The target was an HTH HARE-type domain-containing protein from Bacteroidota.

Target sequence (possibly a single domain of the protein): MVEKREYVKRLGVFLHQNGTTMSITELADHLKRNHFKTDSGADYEGGRGTYGFISTTYDWLVAQGQQAEADSVAKAFTKPDGSYAY

Starting nanobody, numbered sequentially along the chain: QVQLQESGGGLVQAGGSLRLSCAASGSDISDDVAGWYRQAPGKQREFVAISFFGGTMYAGSVKGRFTISRDNAKNTVYLQMNSLEPEDTAVYYCNVLKDNRLYWGQGTQVTVSA

Predicted structure:
Amino acid sequence: MVEKREYVKRLGVFLHQNGTTMSITELADHLKRNHFKTDSGADYEGGRGTYGFISTTYDWLVAQGQQAEADSVAKAFTKPDGSYAY
Amino acid sequence: QVQLQESGGGLVQAGGSLRLSCAASGSDISDDVAGWYRQAPGKQREFVAISFFGGTMYAGSVKGRFTISRDNAKNTVYLQMNSLEPEDTAVYYCNVLKDNRLYWGQGTQVTVSA
């Protein structure tokens, strides 16, 4: 199992480079199907924990010196109204 | 550093099935995000499916009809397309994100007749 922040990094970069987005609900379902859990051990559901996870992944990437990848993650996921979830 | 070759397209009657293959060479793609996109004439390229570490995602228009899968021993990604409709007619492209770089195949034509 790949680490969850690395997972979302690669997914986010893929989506952004394709000019495609994934909704926050789709991301939460995707994380659940791949057996990723929140830090408290819960499933990701709807938007539960998923906004924070995107934010945490962004910060982690910046700390790793991966600003371009962080920006891609920030632009890969959307709210129901189509605006970016970050 | 990776080359992708799609195959398996063709002409099929509505309701029929096709399986597309995307064979990779030059690098192993087992751990990479892979996807299928399609483009009909005069339209923007659109998302079809993503595969990453057993996780999958589908466009709403193909969910339940199309299945993305992999055979890592053959370094190949597949798209099984069932219950095909004329609206599925397009050039289908596979792509892979390798080392933060997106690689594309040349595409395979799928034509669904009424």

All structures, and every gain or loss in binding, were computational predictions that were not checked by experiment.

In round 1, the CDR3 replacement L102G gave a large predicted loss. L102 had rested against the target's helical residues F14, Q17 and N18, with a backbone hydrogen bond to Q17. The glycine variant could not be placed on the target with confidence, probably because it removed a nonpolar side chain from this surface and made the loop more flexible. The starting design remained the current lead.

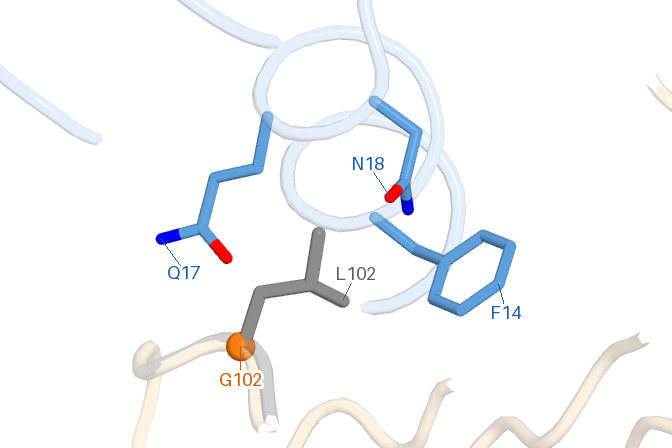
L102G is shown with target F14, Q17 and N18, with the old side chain in gray, the new residue in orange and target residues in blue. Dashes in these pictures mark polar contacts in a single prediction; the text counts only contacts that most of the models share.

Round 2 combined F52Y/T56G in CDR2, and predicted binding was essentially unchanged. Y52 lay against target Y7 and R10 as F52 had, although its backbone hydrogen bond to Y7 was absent. G56 preserved the backbone hydrogen bond to target R33, which suggested that this contact did not need the threonine side chain. Neither replacement was kept.

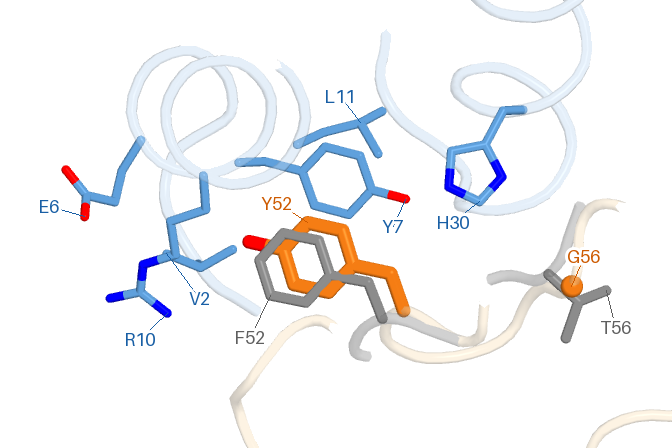
F52Y/T56G is shown with target residues including Y7, R10, L11 and H30.

With M57D/L102Y in round 3, the modelled interaction became much weaker. M57 in CDR2 had contacted target M22 and E26, while L102 had covered target F14, Q17 and N18. No reliable binding mode emerged for the variant, and it was discarded. Aspartate may have been repelled by E26, or tyrosine may have been too bulky for the leucine site, but the two effects could not be separated.

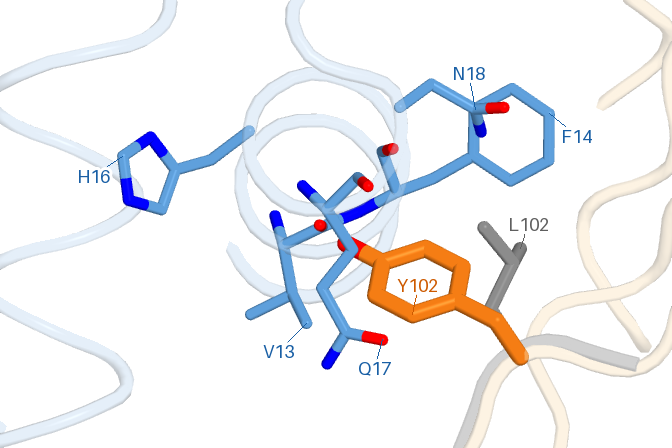
L102Y is shown with target F14, Q17, N18 and their neighbours, with the variant superimposed on the earlier design's pose.

The round 4 variant, L97Y in CDR3, underperformed the current lead in silico. Tyrosine kept the leucine's contacts with target V13 and F14 and also reached R10. Elsewhere, binder F52 exchanged its contact with target R10 for L11, M22 and H30, binder F53 lost target V2, and framework Y37 no longer packed against target T20. The larger ring therefore seemed to shift how the nanobody sat, and L97 was retained.

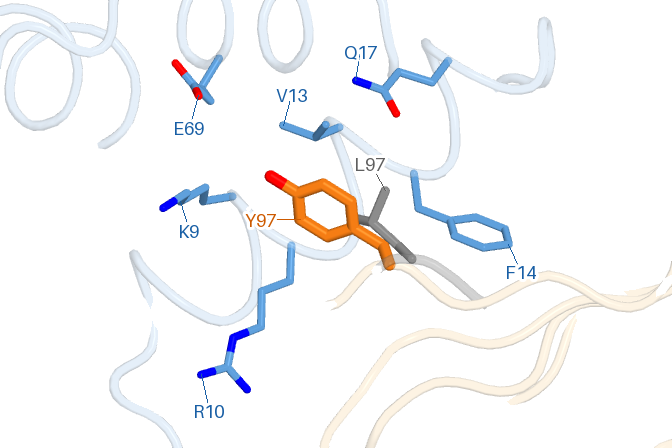
L97Y is shown with target residues including R10, V13 and F14.

Round 5 introduced N95G in CDR3 and produced a large predicted loss. N95 had lain against target F14 and formed a hydrogen bond with target N18. Glycine has no side chain for either role, which plausibly explained why the variant had no dependable placement on the target. The current lead was unchanged.

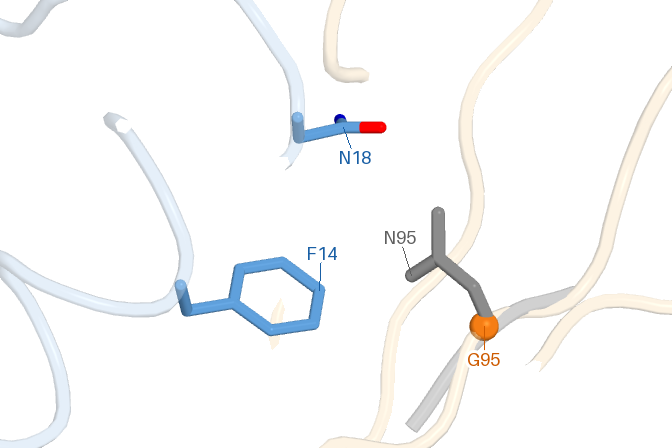
N95G is shown with target F14 and N18.

In round 6, F52I in CDR2 gave a predicted gain. F52 had contacted target Y7 and R10, with a backbone hydrogen bond to Y7. I52 lacked that bond and sat against Y7 and L11. In this background, the branched aliphatic side chain may have fitted the nonpolar surface around L11 more closely. The variant became the current lead.

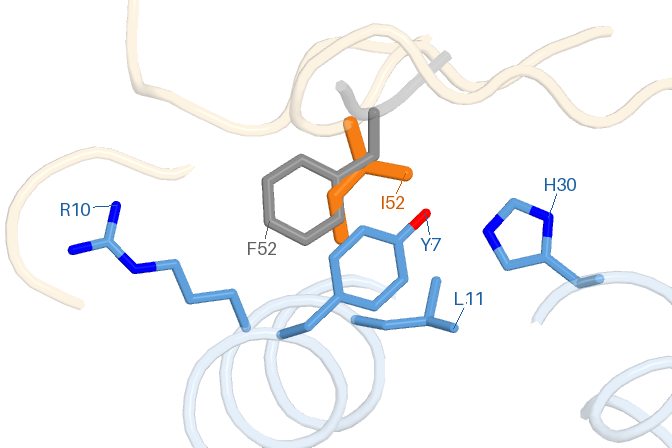
F52I is shown with target Y7, R10, L11 and H30.

Adding G54E in CDR2 in round 7 made the modelled interaction stronger. Both glycine and glutamate only grazed target N34, so direct contacts did not account for the result. The neighbouring binder residue G55 did recover a backbone hydrogen bond to N34 that had been present in the starting design, pointing to a possible effect on loop conformation. The current lead now carried F52I/G54E.

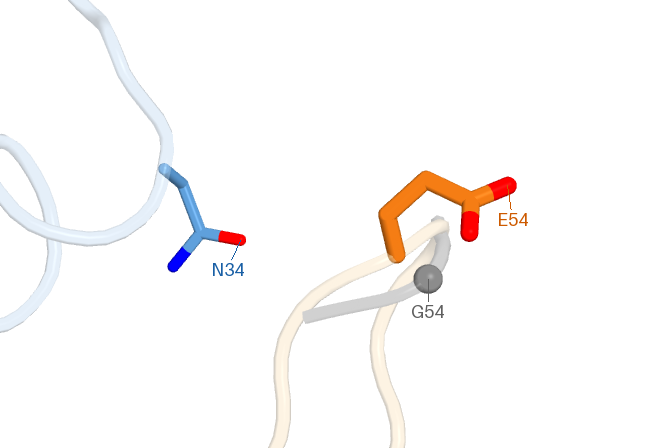
G54E is shown with target N34.

Round 8 tested F53L in CDR2, which underperformed by a wide margin in silico. In the current lead, F53 spanned target V2, Y7 and R10, whereas leucine reached only V2 and Y7. Binder M57 gained a contact with target E26. Losing the aromatic ring beside R10 may have been costly while position 52 held isoleucine. The variant was set aside.

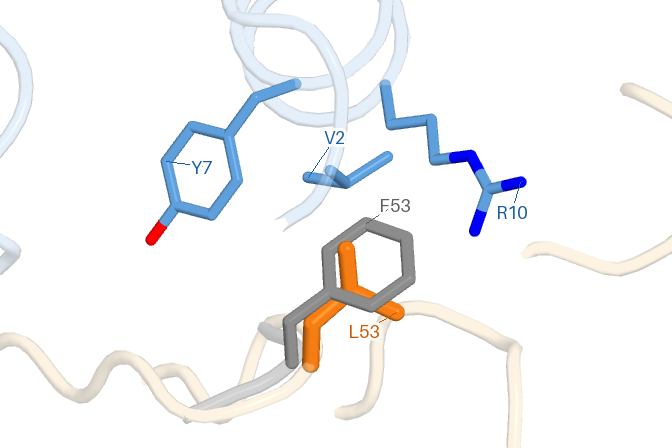
F53L is shown with target V2, Y7 and R10.

Round 9 tested I52F/F53L, which outperformed the current lead in silico. L53 again reached only target V2 and Y7, while the restored F52 kept the contacts that I52 made in the current lead (Y7, R10 and L11) and added a backbone hydrogen bond to Y7. Binder D31, V33 and E54 picked up target V2, L11 and R33, respectively. In exchange, binder M57 lost target H30, and the backbone hydrogen bonds from G55 to target N34 and from L102 to target Q17 disappeared.

This variant differed from that of round 8 only at position 52, so phenylalanine was strongly favored there beside L53, even though isoleucine had been favored beside F53. One interpretation was that the two adjacent sites fitted best with one aromatic and one aliphatic side chain between them. Both replacements were carried forward with E54.

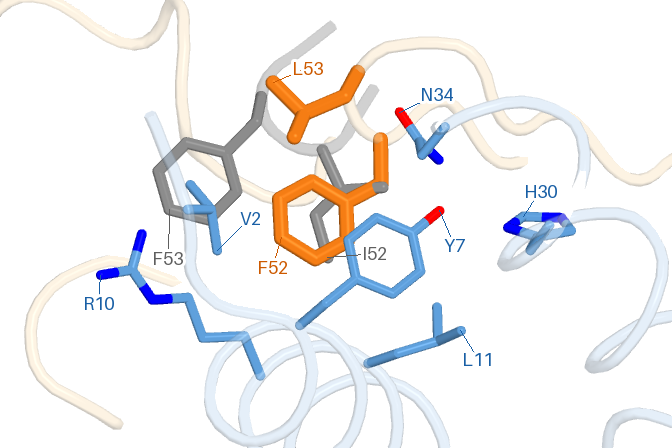
I52F/F53L is shown with target residues including V2, Y7, R10 and L11.

A large predicted loss followed the CDR1 replacement V33T in round 10. V33 had nestled against target R10, L11 and F14, and the threonine variant yielded no trustworthy model of the complex. Threonine has nearly the shape of valine but exchanges a methyl group for a hydroxyl, so the likely cost was burying a polar group against a largely nonpolar patch. V33 was retained.

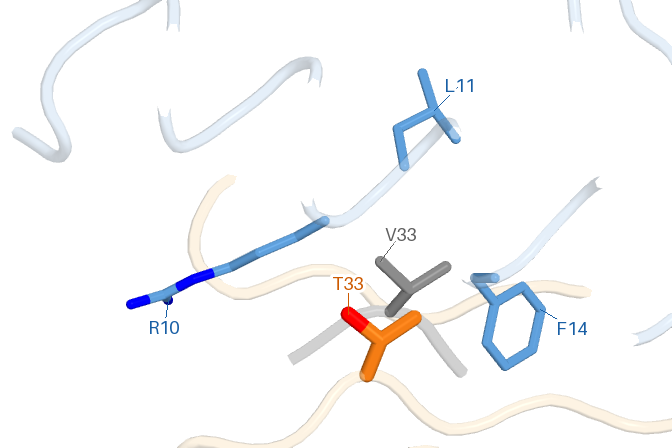
V33T is shown with target R10, L11 and F14.

In round 11, N100S in CDR3 left the modelled interaction about as strong as before. Serine preserved both the backbone hydrogen bond to target Q17 and the hydrogen bond to target E69, giving up only the asparagine's packing against E69. A smaller polar side chain appeared sufficient, but it offered no advantage and was not adopted.

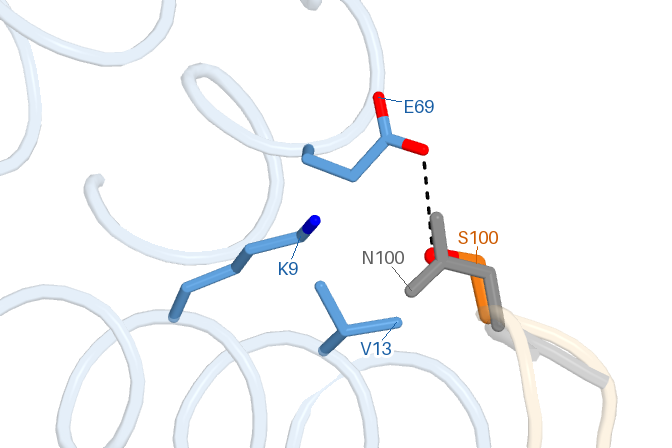
N100S is shown with target K9, V13 and E69.

The round 12 pair, G35S/I50L, performed on a par with the current lead in silico. In CDR1, S35 made fuller contact with target F14 than glycine had, and in CDR2, L50 met F14 as isoleucine had. However, binder V33 lost target L11, and binder N95 and N100 no longer packed against target F14 and E69, respectively. These changes may have offset one another, and the pair was not kept.

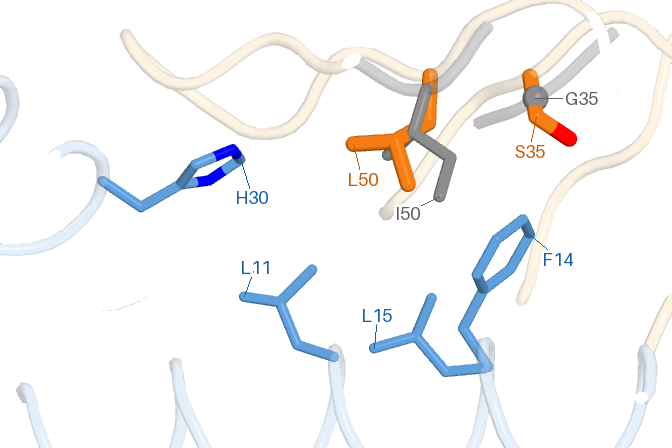
G35S/I50L is shown with target L11, F14, L15 and H30.

Round 13 introduced E54Q in CDR2, with no appreciable predicted gain or loss. Like glutamate, glutamine lay along target R33 and N34 and made a backbone hydrogen bond to N34. The negative charge thus appeared to contribute little, despite the nearby arginine. E54 stayed in the current lead.

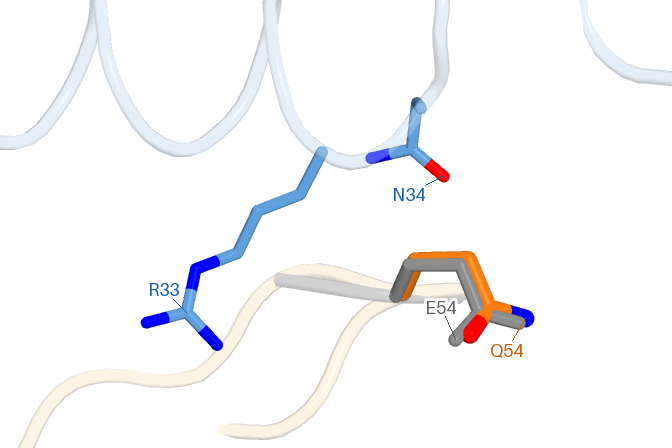
E54Q is shown with target R33 and N34.

N100T, in round 14, was neutral in silico. Threonine kept the backbone hydrogen bond to target Q17 and still rested against target E69, but no longer hydrogen-bonded to it. Together with the serine variant, this suggested that either kind of contact with E69 could be given up on its own. N100 was retained.

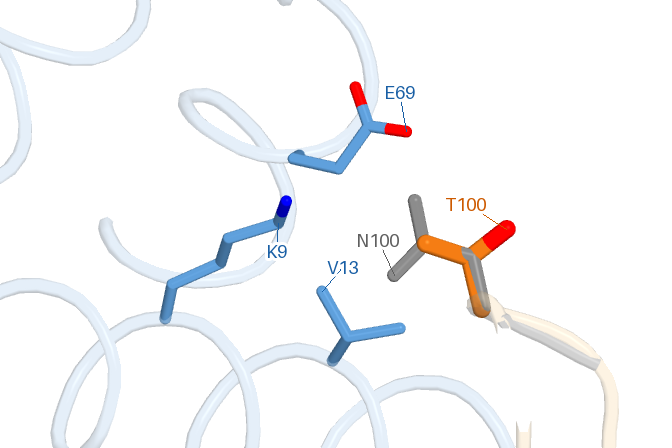
N100T is shown with target K9, V13 and E69.

Predicted binding held steady with the CDR3 replacement R101M in round 15. Arginine and methionine each made only glancing contact with target Q17, consistent with a peripheral position at which a positive charge mattered little. The replacement was not carried forward.

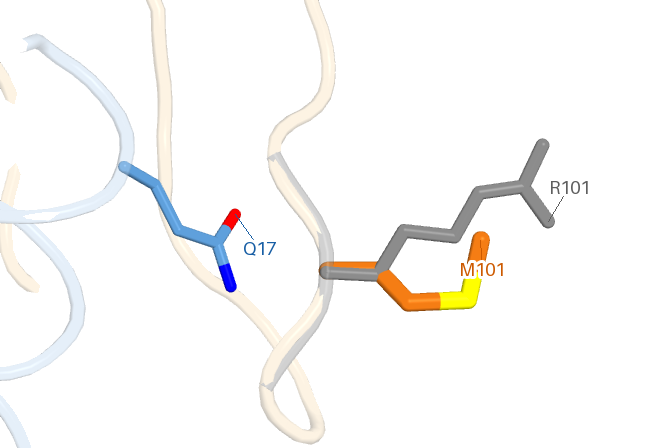
R101M is shown with target Q17.

In round 16, E54D roughly matched the current lead in silico. The shorter aspartate stopped packing against target N34 but kept the backbone hydrogen bond to it, as well as the contact with target R33. Side-chain length, like charge, seemed to have little influence among the polar residues tried here, and E54 remained.

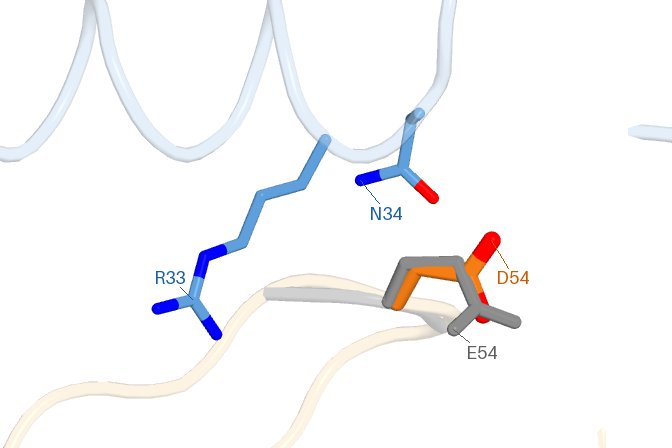
E54D is shown with target R33 and N34.

Round 17 combined L53D/G55S in CDR2, and the modelled interaction became far weaker. D53 kept target Y7 but lost V2. Whereas G55 had only skimmed target Y7, H30 and N34, S55 contacted H30 and R33 and formed hydrogen bonds to N34 and the H30 backbone. Binder D31 also lost target V2, and binder E54 lost target R33. Placing a charge against the nonpolar V2 and Y7 surface may have outweighed the new bonds, although serine could also have distorted the loop, and neither replacement was tested alone. The pair was discarded.

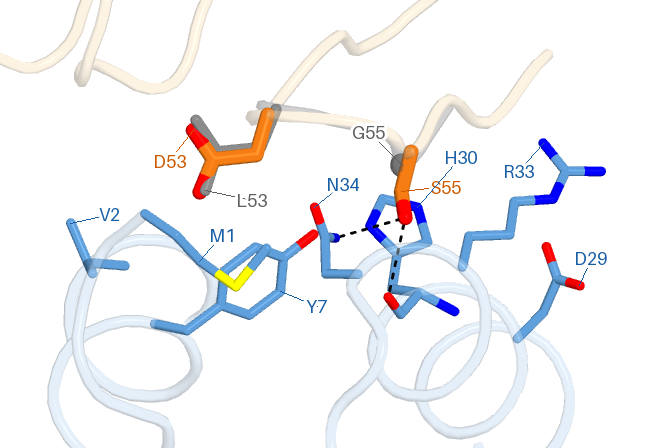
L53D/G55S is shown with target residues including V2, Y7, H30, R33 and N34.

The best design overall came from round 9. Because position 52 had reverted to phenylalanine, it differed from the starting nanobody only by F53L/G54E. It showed a large predicted gain over the start, and its interface was modelled with confidence.

Final sequence: QVQLQESGGGLVQAGGSLRLSCAASGSDISDDVAGWYRQAPGKQREFVAISFLEGTMYAGSVKGRFTISRDNAKNTVYLQMNSLEPEDTAVYYCNVLKDNRLYWGQGTQVTVSA

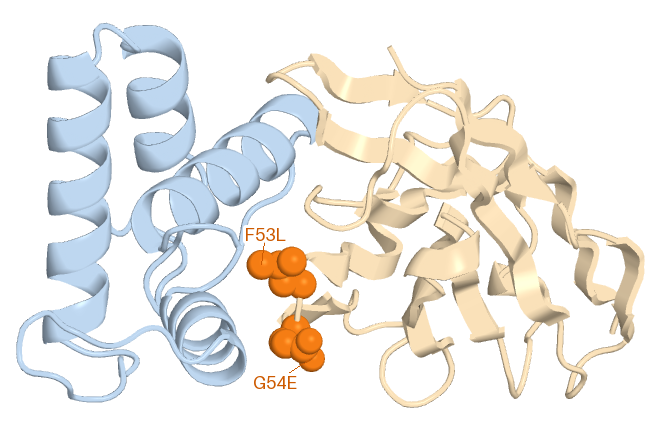
The whole final complex is shown with the target in pale blue, the binder in pale orange and the side chains introduced by F53L/G54E as orange spheres.

Overall, the predictions favored a binder that covered the target's helical surface from Y7 to N18 with mostly nonpolar side chains. Binder V33, I50, L97 and L102 surrounded target F14, while N95 and Y37 combined contact with F14 with hydrogen bonds to target N18 and T20, respectively. Framework F47 and W104 also met T20 and N18, respectively, but like Y37 they were never varied. Against target V2, Y7, R10 and L11, binder positions 52 and 53 were best chosen together: one phenylalanine and one aliphatic residue were favored, with F52 beside L53 faring best.

At binder position 54, near target R33 and N34, glutamate was preferred to glycine, and glutamine or aspartate served about equally well. Position 100 accepted asparagine, serine or threonine, and position 101 accepted arginine or methionine. The predictions argued against glycine at binder position 95 or 102, a polar threonine at 33, a bulky tyrosine at 97 and isoleucine at 52 beside leucine at 53. They also disfavored M57D/L102Y and L53D/G55S, pairs that each included an aspartate in place of a nonpolar interface residue.